Mutations of a minibinder against a trypanosomatid ubiquitin-like domain

An exposed methionine, its flexible sulfur-containing side chain lying beside two valines on a β-sheet, marks the binding site on the target, a ubiquitin-like domain-containing protein from Trypanosomatidae. All structures and binding effects described here are computed predictions rather than laboratory measurements.

Target sequence: MTFSFSVISTTGQRISIAVLGPDNTVGDIKAKLEETEGIPQKMIMLVHSGRKLEDDATLEQCNIHAGVTINMVLALRAGH

Starting binder sequence: SAREQIALQSLVIDILREFMTVGISTGDPDLMEATFQHMIAHRHKVREALAAAKTEEDKREHRQQIRELTALIRELAAAMQ

Computed backbone of the complex, before any changes:
Amino acid sequence: MTFSFSVISTTGQRISIAVLGPDNTVGDIKAKLEETEGIPQKMIMLVHSGRKLEDDATLEQCNIHAGVTINMVLALRAGH
Amino acid sequence: SAREQIALQSLVIDILREFMTVGISTGDPDLMEATFQHMIAHRHKVREALAAAKTEEDKREHRQQIRELTALIRELAAAMQ
């Protein structure tokens, strides 16, 4: 089962993702962003509900449901 | 429009504040440094918007945003030392 949620960047750009579900991981979010936006996964840092999201956490574990917006900031150096 | 730009710039400030809060609470140096540099870049963008503003109300709002960003930058810089 998949649902729709958004990622918003520090430029104000909102990116909708609707192809992932609760058992997908944060790493899957980053992979989708790389595929669609061309942003290297290693540069992507995500925050939701006051927590930095770790790549191996599931969307359910991060409390990401339909209609949620999560925040993205891009690292200055890849691989940091 | 100018009003939409002001609203968008305020939303970005709120996002940056959350990243600062998380960076400080977790002690994550990569997150703090990235947040710091984005705050500086955003303040520069707001300064450009202030210079282009046509009404006193818009100028006042941009000056307010610059003061807020400056306070956040100082707070984050202190936490990073």

The 81-residue binder meets the site with two helices. Helix 1 lies across target Ile8, Thr10, Val47 and Asn71, and helix 2 covers target Met45, Val73 and Leu76. Each mutant is made from and compared with the baseline, the best design so far, and mutations carry forward only when they yield a new baseline.

According to the model, Q37D likely enhances binding. In helix 2, binder Gln37 rests against target Leu76. Aspartate keeps that contact and adds a salt bridge to target Arg77, which also pairs with binder Glu33. Charge complementarity plausibly explains the gain, and Q37D enters the baseline.

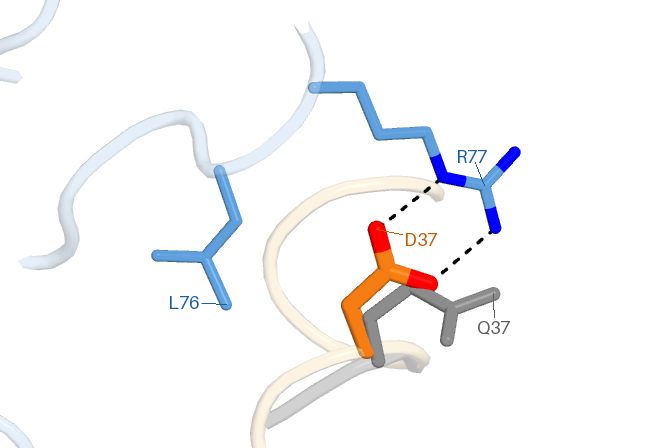
Q37D is shown with the old side chain in gray, the new one in orange, and target Leu76 and Arg77 in blue. In every panel, a dashed line is a polar contact in that particular model; a bond that most other predictions lack is treated as absent in the text.

The V12H mutant, modelled with the target, appears to be a much weaker binder. In helix 1, binder Val12 touches target Thr10 and Thr11. Histidine hydrogen-bonds to this loop's backbone, but binder Leu8 and Leu11 lose contact with target Gly12 and Ile8, respectively, suggesting that the ring is too bulky.

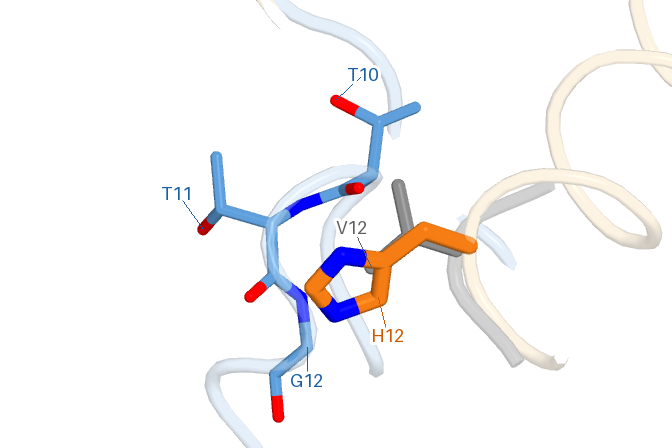
V12H is shown beside target Thr10, Thr11 and Gly12.

Predicted affinity after V12T/E33D stands above that of the baseline. Binder Thr12, similar in size to valine, stays against target Thr10 and adds a hydrogen bond to its backbone. In helix 2, Asp33 trades the salt bridge with target Arg77 for contact with target His80. Binder Phe19 gains target Met45 and Leu46, and binder Ala34 also reaches Met45. Both mutations carry forward, although this comparison cannot separate their effects.

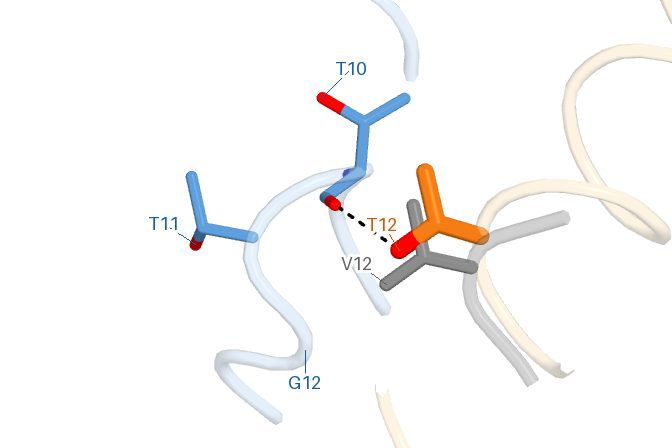
V12T is shown beside target Thr10, Thr11 and Gly12.

With V22L, predicted binding deteriorates sharply. Like valine, leucine at this helix 1 position touches target Val47, Gly50, Arg51 and Lys52. Farther along the helix, however, binder Leu11 loses target Ile8 and binder Ile15 loses target Asn71, so the extra bulk may disturb how the helix sits.

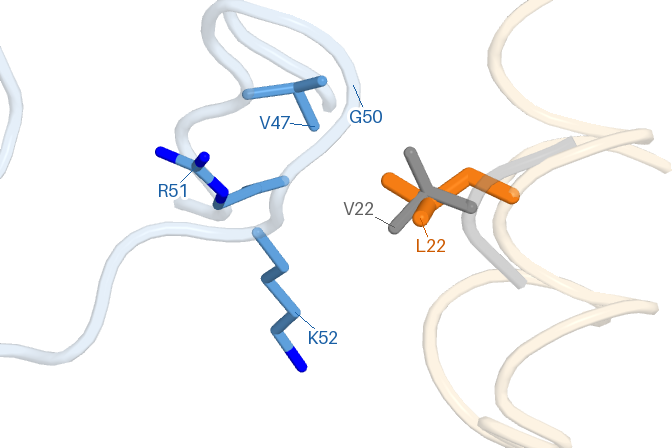
V22L is shown with target Val47, Gly50, Arg51 and Lys52.

The model suggests that I15Q greatly diminishes binding. Binder Ile15, in helix 1, lies against target Ile8 and Asn71. Glutamine replaces this packing with a hydrogen bond to Asn71, which apparently does not repay the lost nonpolar contact.

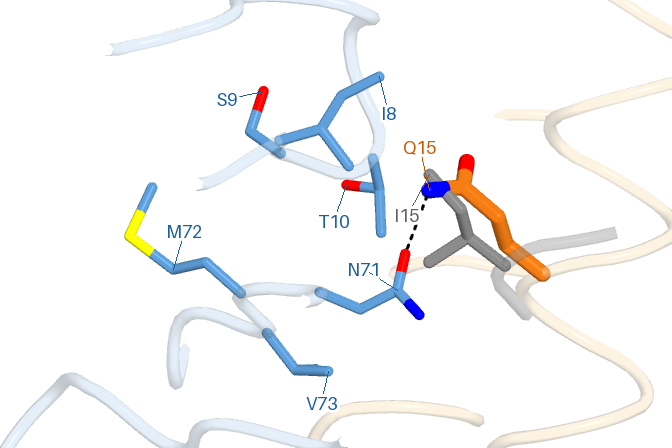
I15Q is shown with the target segments Ile8 to Thr10 and Asn71 to Val73.

Modelled in the complex, V22I seems a far weaker binder. Isoleucine keeps target Gly50 and Arg51 but loses Val47 and Lys52, and binder Leu11 and Ile15 lose the same contacts as in V22L. Because isoleucine shares valine's β-branching, size is the likelier problem.

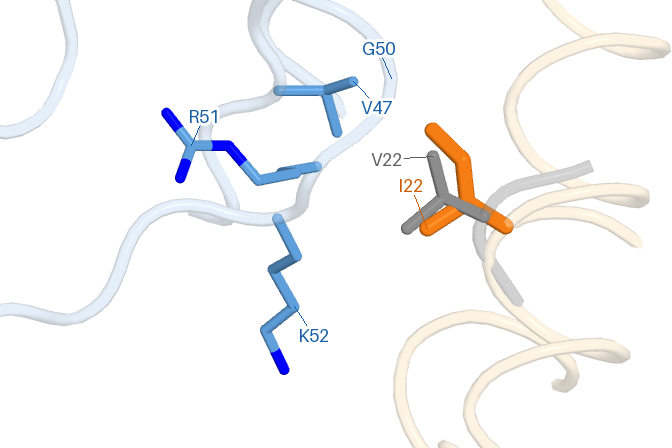
V22I is shown with target Val47, Gly50, Arg51 and Lys52.

Computed affinity after E18N falls far below that of the baseline. Binder Glu18, in helix 1, touches target Val47 and hydrogen-bonds to target Asn71 and the Gly50 backbone. The shorter, neutral asparagine retains only the Asn71 bond, and the binder shifts position. Glutamate's reach, charge or both may anchor the helix.

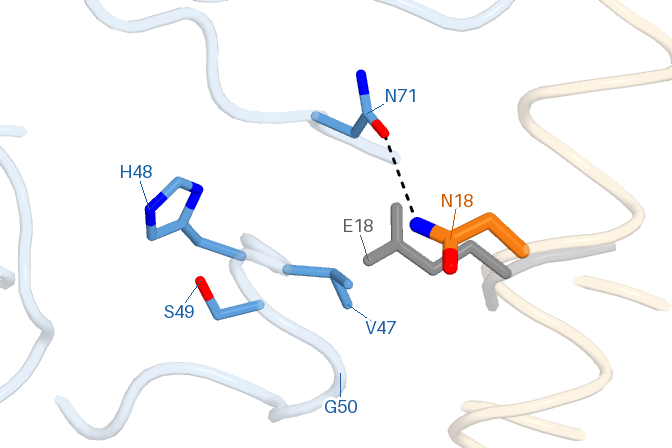
E18N is shown near target Val47, Gly50 and Asn71.

With V22Q/L31Y, binding is expected to deteriorate severely. Binder Val22 normally sits by target Val47, and Leu31 in helix 2 touches target Met45 and Lys52. Both replacements are larger and more polar, but the mutant cannot be placed reliably on the target, and neither can be blamed individually.

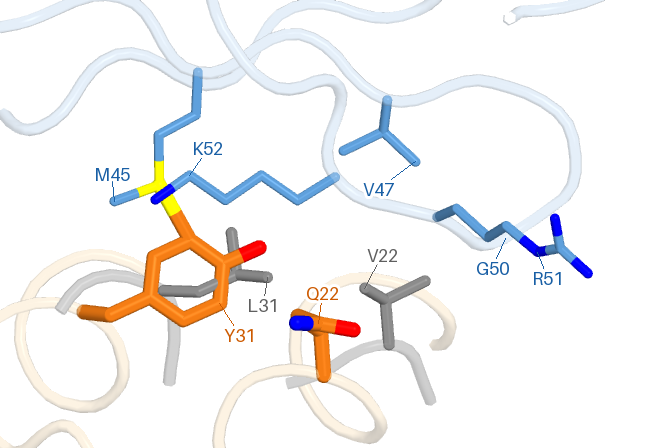
V22Q/L31Y is shown with target Met45, Val47 and Gly50 to Lys52.

By the model's account, the reversion T12V likely diminishes binding. Valine still touches target Thr10 but loses the backbone hydrogen bond, and the contacts that binder Phe19 and Ala34 had gained disappear. Since binder Asp33 remains, this isolates a benefit of threonine, probably from its hydroxyl group.

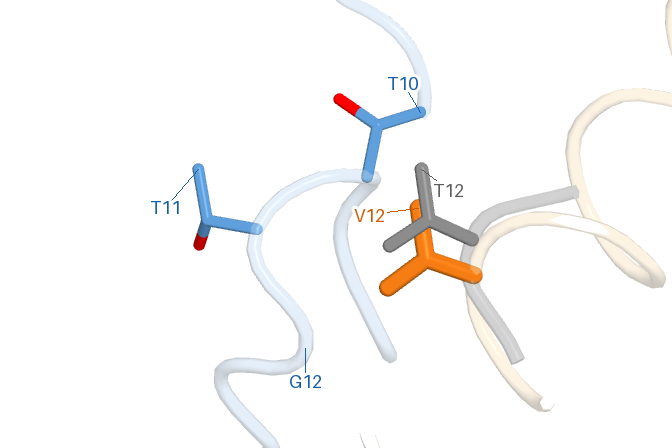
T12V is shown beside target Thr10, Thr11 and Gly12.

The modelled L8R/E18Q mutant appears to bind much more weakly. In helix 1, binder Leu8 only grazes target Gly12, and arginine finds no lasting partner. Binder Gln18 keeps the bond to target Asn71 but loses Val47 and Gly50. The resemblance to E18N points toward position 18, although L8R may contribute.

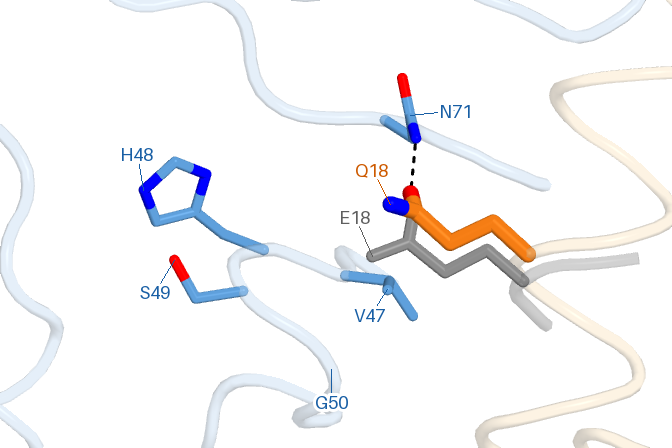
E18Q is shown near target Val47, Gly50 and Asn71.

Predicted affinity after L16V/V22K lies far below that of the baseline. The pair shortens binder Leu16, which meets target Thr10 from helix 1, and places a long, positive side chain where binder Val22 meets target Arg51 and Lys52. Crowding and repulsion are plausible, but no dependable bound structure emerges to support either.

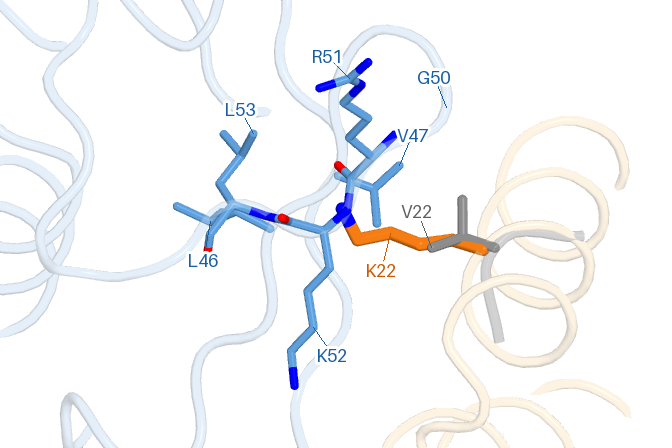
V22K is shown superimposed on the baseline pose, near target Val47, Gly50, Arg51 and Lys52.

With D28S, computed binding declines. Binder Asp28, in the loop between the helices, forms a salt bridge with target Lys52. Neutral serine hardly reaches that lysine, so the lost charge pair is the likely cause.

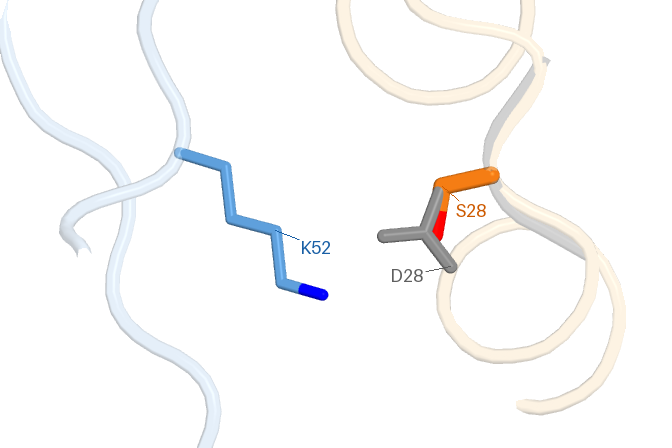
D28S is shown beside target Lys52.

The model indicates that L16S greatly diminishes binding. Serine gives up most of leucine's contact with target Thr10, binder Thr12 loses its hydrogen bond there, and binder Phe19 leaves target Met45 and Leu46 while gaining Thr10. Leucine may fill space that keeps these neighbors in position.

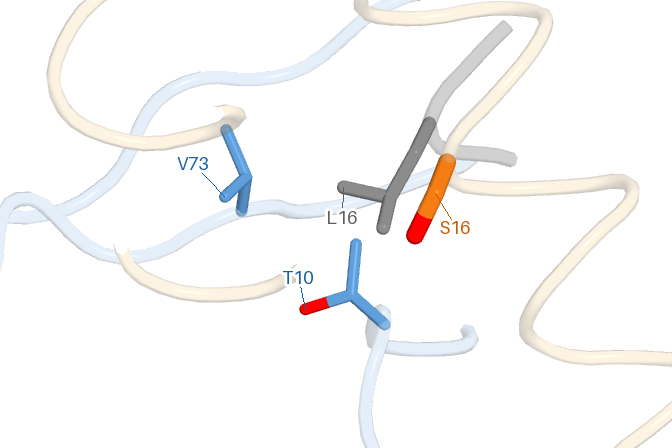
L16S is shown with target Thr10 and Val73.

L16M, modelled with the target, also seems a far weaker binder. Methionine preserves contact with target Thr10, yet binder Phe19 makes the same exchange and binder Val22 loses target Lys52. Position 16 appears to need leucine's shape as well as its hydrophobicity.

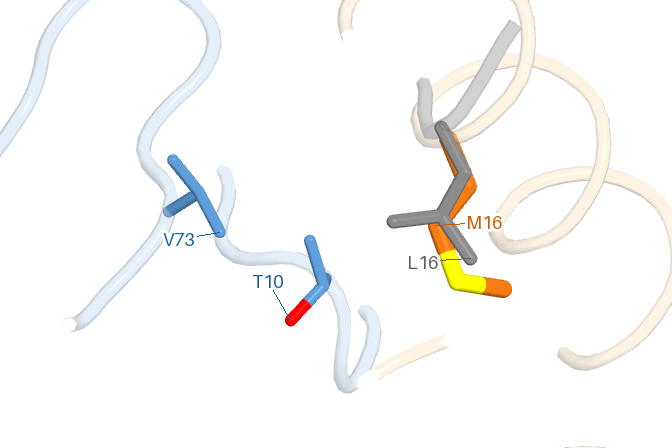
L16M is shown with target Thr10 and Val73.

Expected affinity after D30Y stands below that of the baseline. Binder Asp30, in helix 2, only brushes target Met45 and His80, and tyrosine only brushes Met45. These marginal contacts do not explain the decline.

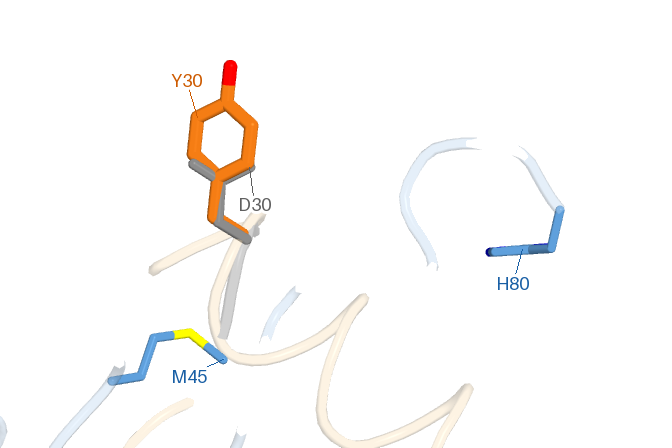
D30Y is shown with target Met45 and His80.

With H38W, predicted binding drops steeply. In helix 2, binder His38 lies against target Val73 and Leu76 and hydrogen-bonds to target Thr10 and the Leu74 backbone. The larger tryptophan probably cannot reproduce this fit, although the mutant's placement is too uncertain to reveal its contacts.

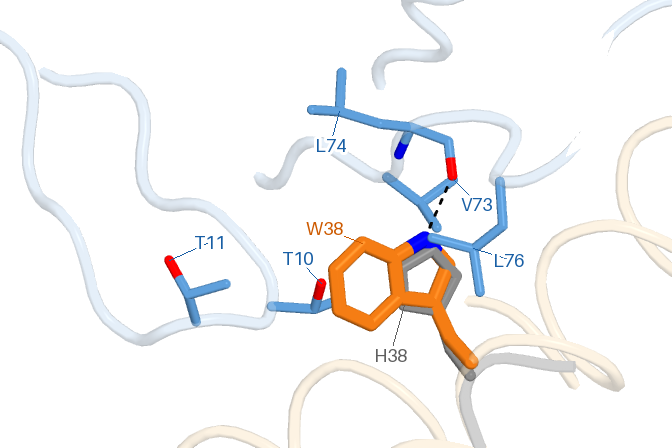
H38W is shown among target Thr10, Val73, Leu74 and Leu76.

According to the model, L31M likely enhances binding. Methionine touches target Met45 and Lys52 just as leucine does, while binder Val22 loses target Arg51. The contacts do not explain the gain, though a flexible, unbranched chain may fit this surface more easily. L31M joins the baseline.

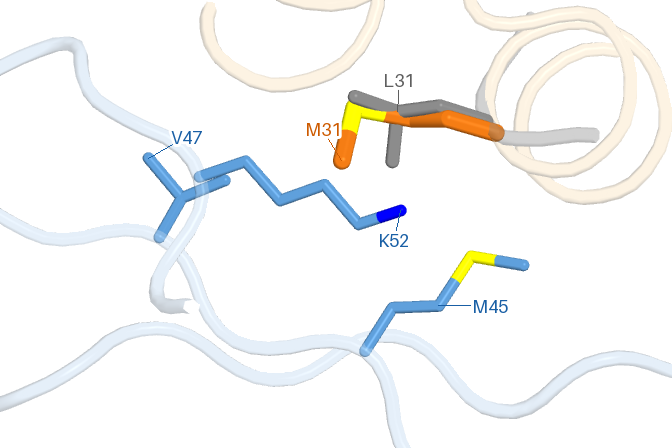
L31M is shown with target Met45, Val47 and Lys52.

The modelled E18Q/D28E mutant is seemingly a weaker binder. Binder Gln18 again keeps target Asn71 while losing Val47 and Gly50. Binder Glu28 preserves the salt bridge with target Lys52 but approaches the like charge of target Glu54. Either change could be responsible.

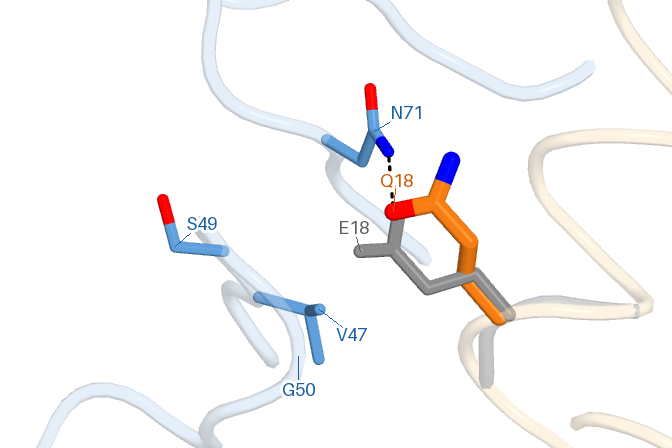
E18Q is shown near target Val47, Ser49, Gly50 and Asn71.

Computed affinity after E18W/H38V stands far below that of the baseline. The pair removes the binder side chains that hydrogen-bond to the target backbone at Gly50 and Leu74, substituting largely nonpolar ones. No reliable complex is obtained, and the individual effects remain unresolved.

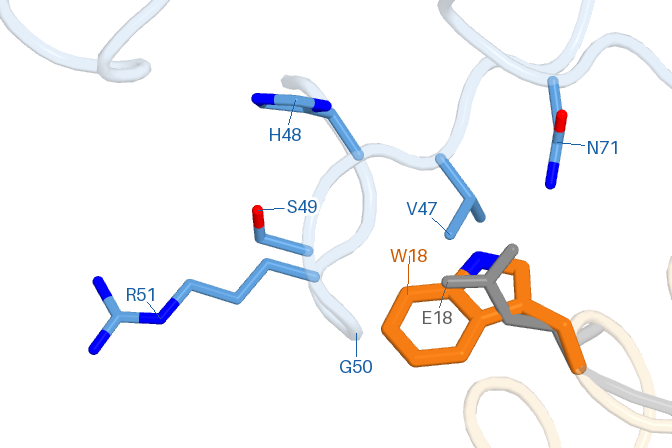
E18W is shown superimposed on the baseline pose, near target Val47, Gly50 and Asn71.

The best design overall is V12T/L31M/E33D/Q37D, which has a confidently modelled interface and is predicted to bind far better than the starting design.

Final binder sequence: SAREQIALQSLTIDILREFMTVGISTGDPDMMDATFDHMIAHRHKVREALAAAKTEEDKREHRQQIRELTALIRELAAAMQ

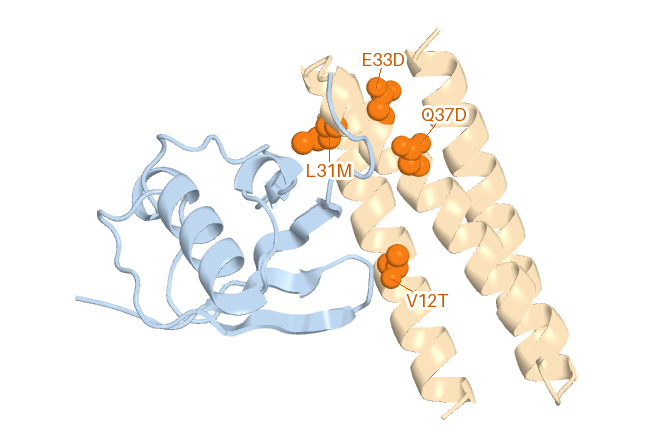
The final complex is shown with the target in pale blue, the binder in pale orange, and the side chains changed by V12T/L31M/E33D/Q37D as orange spheres.

For this target, the predictions favor a closely fitted nonpolar core. Binder Phe19, which is not varied, spans the sheet around target Met45, Val47 and Val73. Around it, the preferred binder residues are Ile15 against target Asn71, Leu16 against target Thr10, a compact Val22 beside target Val47 and Gly50, and a flexible Met31 against target Met45.

At the rim, they favor polar side chains that reach the target backbone: binder Thr12 to Thr10, binder Glu18 to Gly50, and binder His38 to Leu74. Aspartate suits binder position 28, opposite target Lys52, and position 37, although its salt bridge to target Arg77 is not among the final design's main contacts. The predictions argue against enlarging binder positions 12, 22 or 38, replacing Leu16, neutralizing Glu18 or Asp28, placing tyrosine at position 30, or gaining a hydrogen bond at the expense of core packing.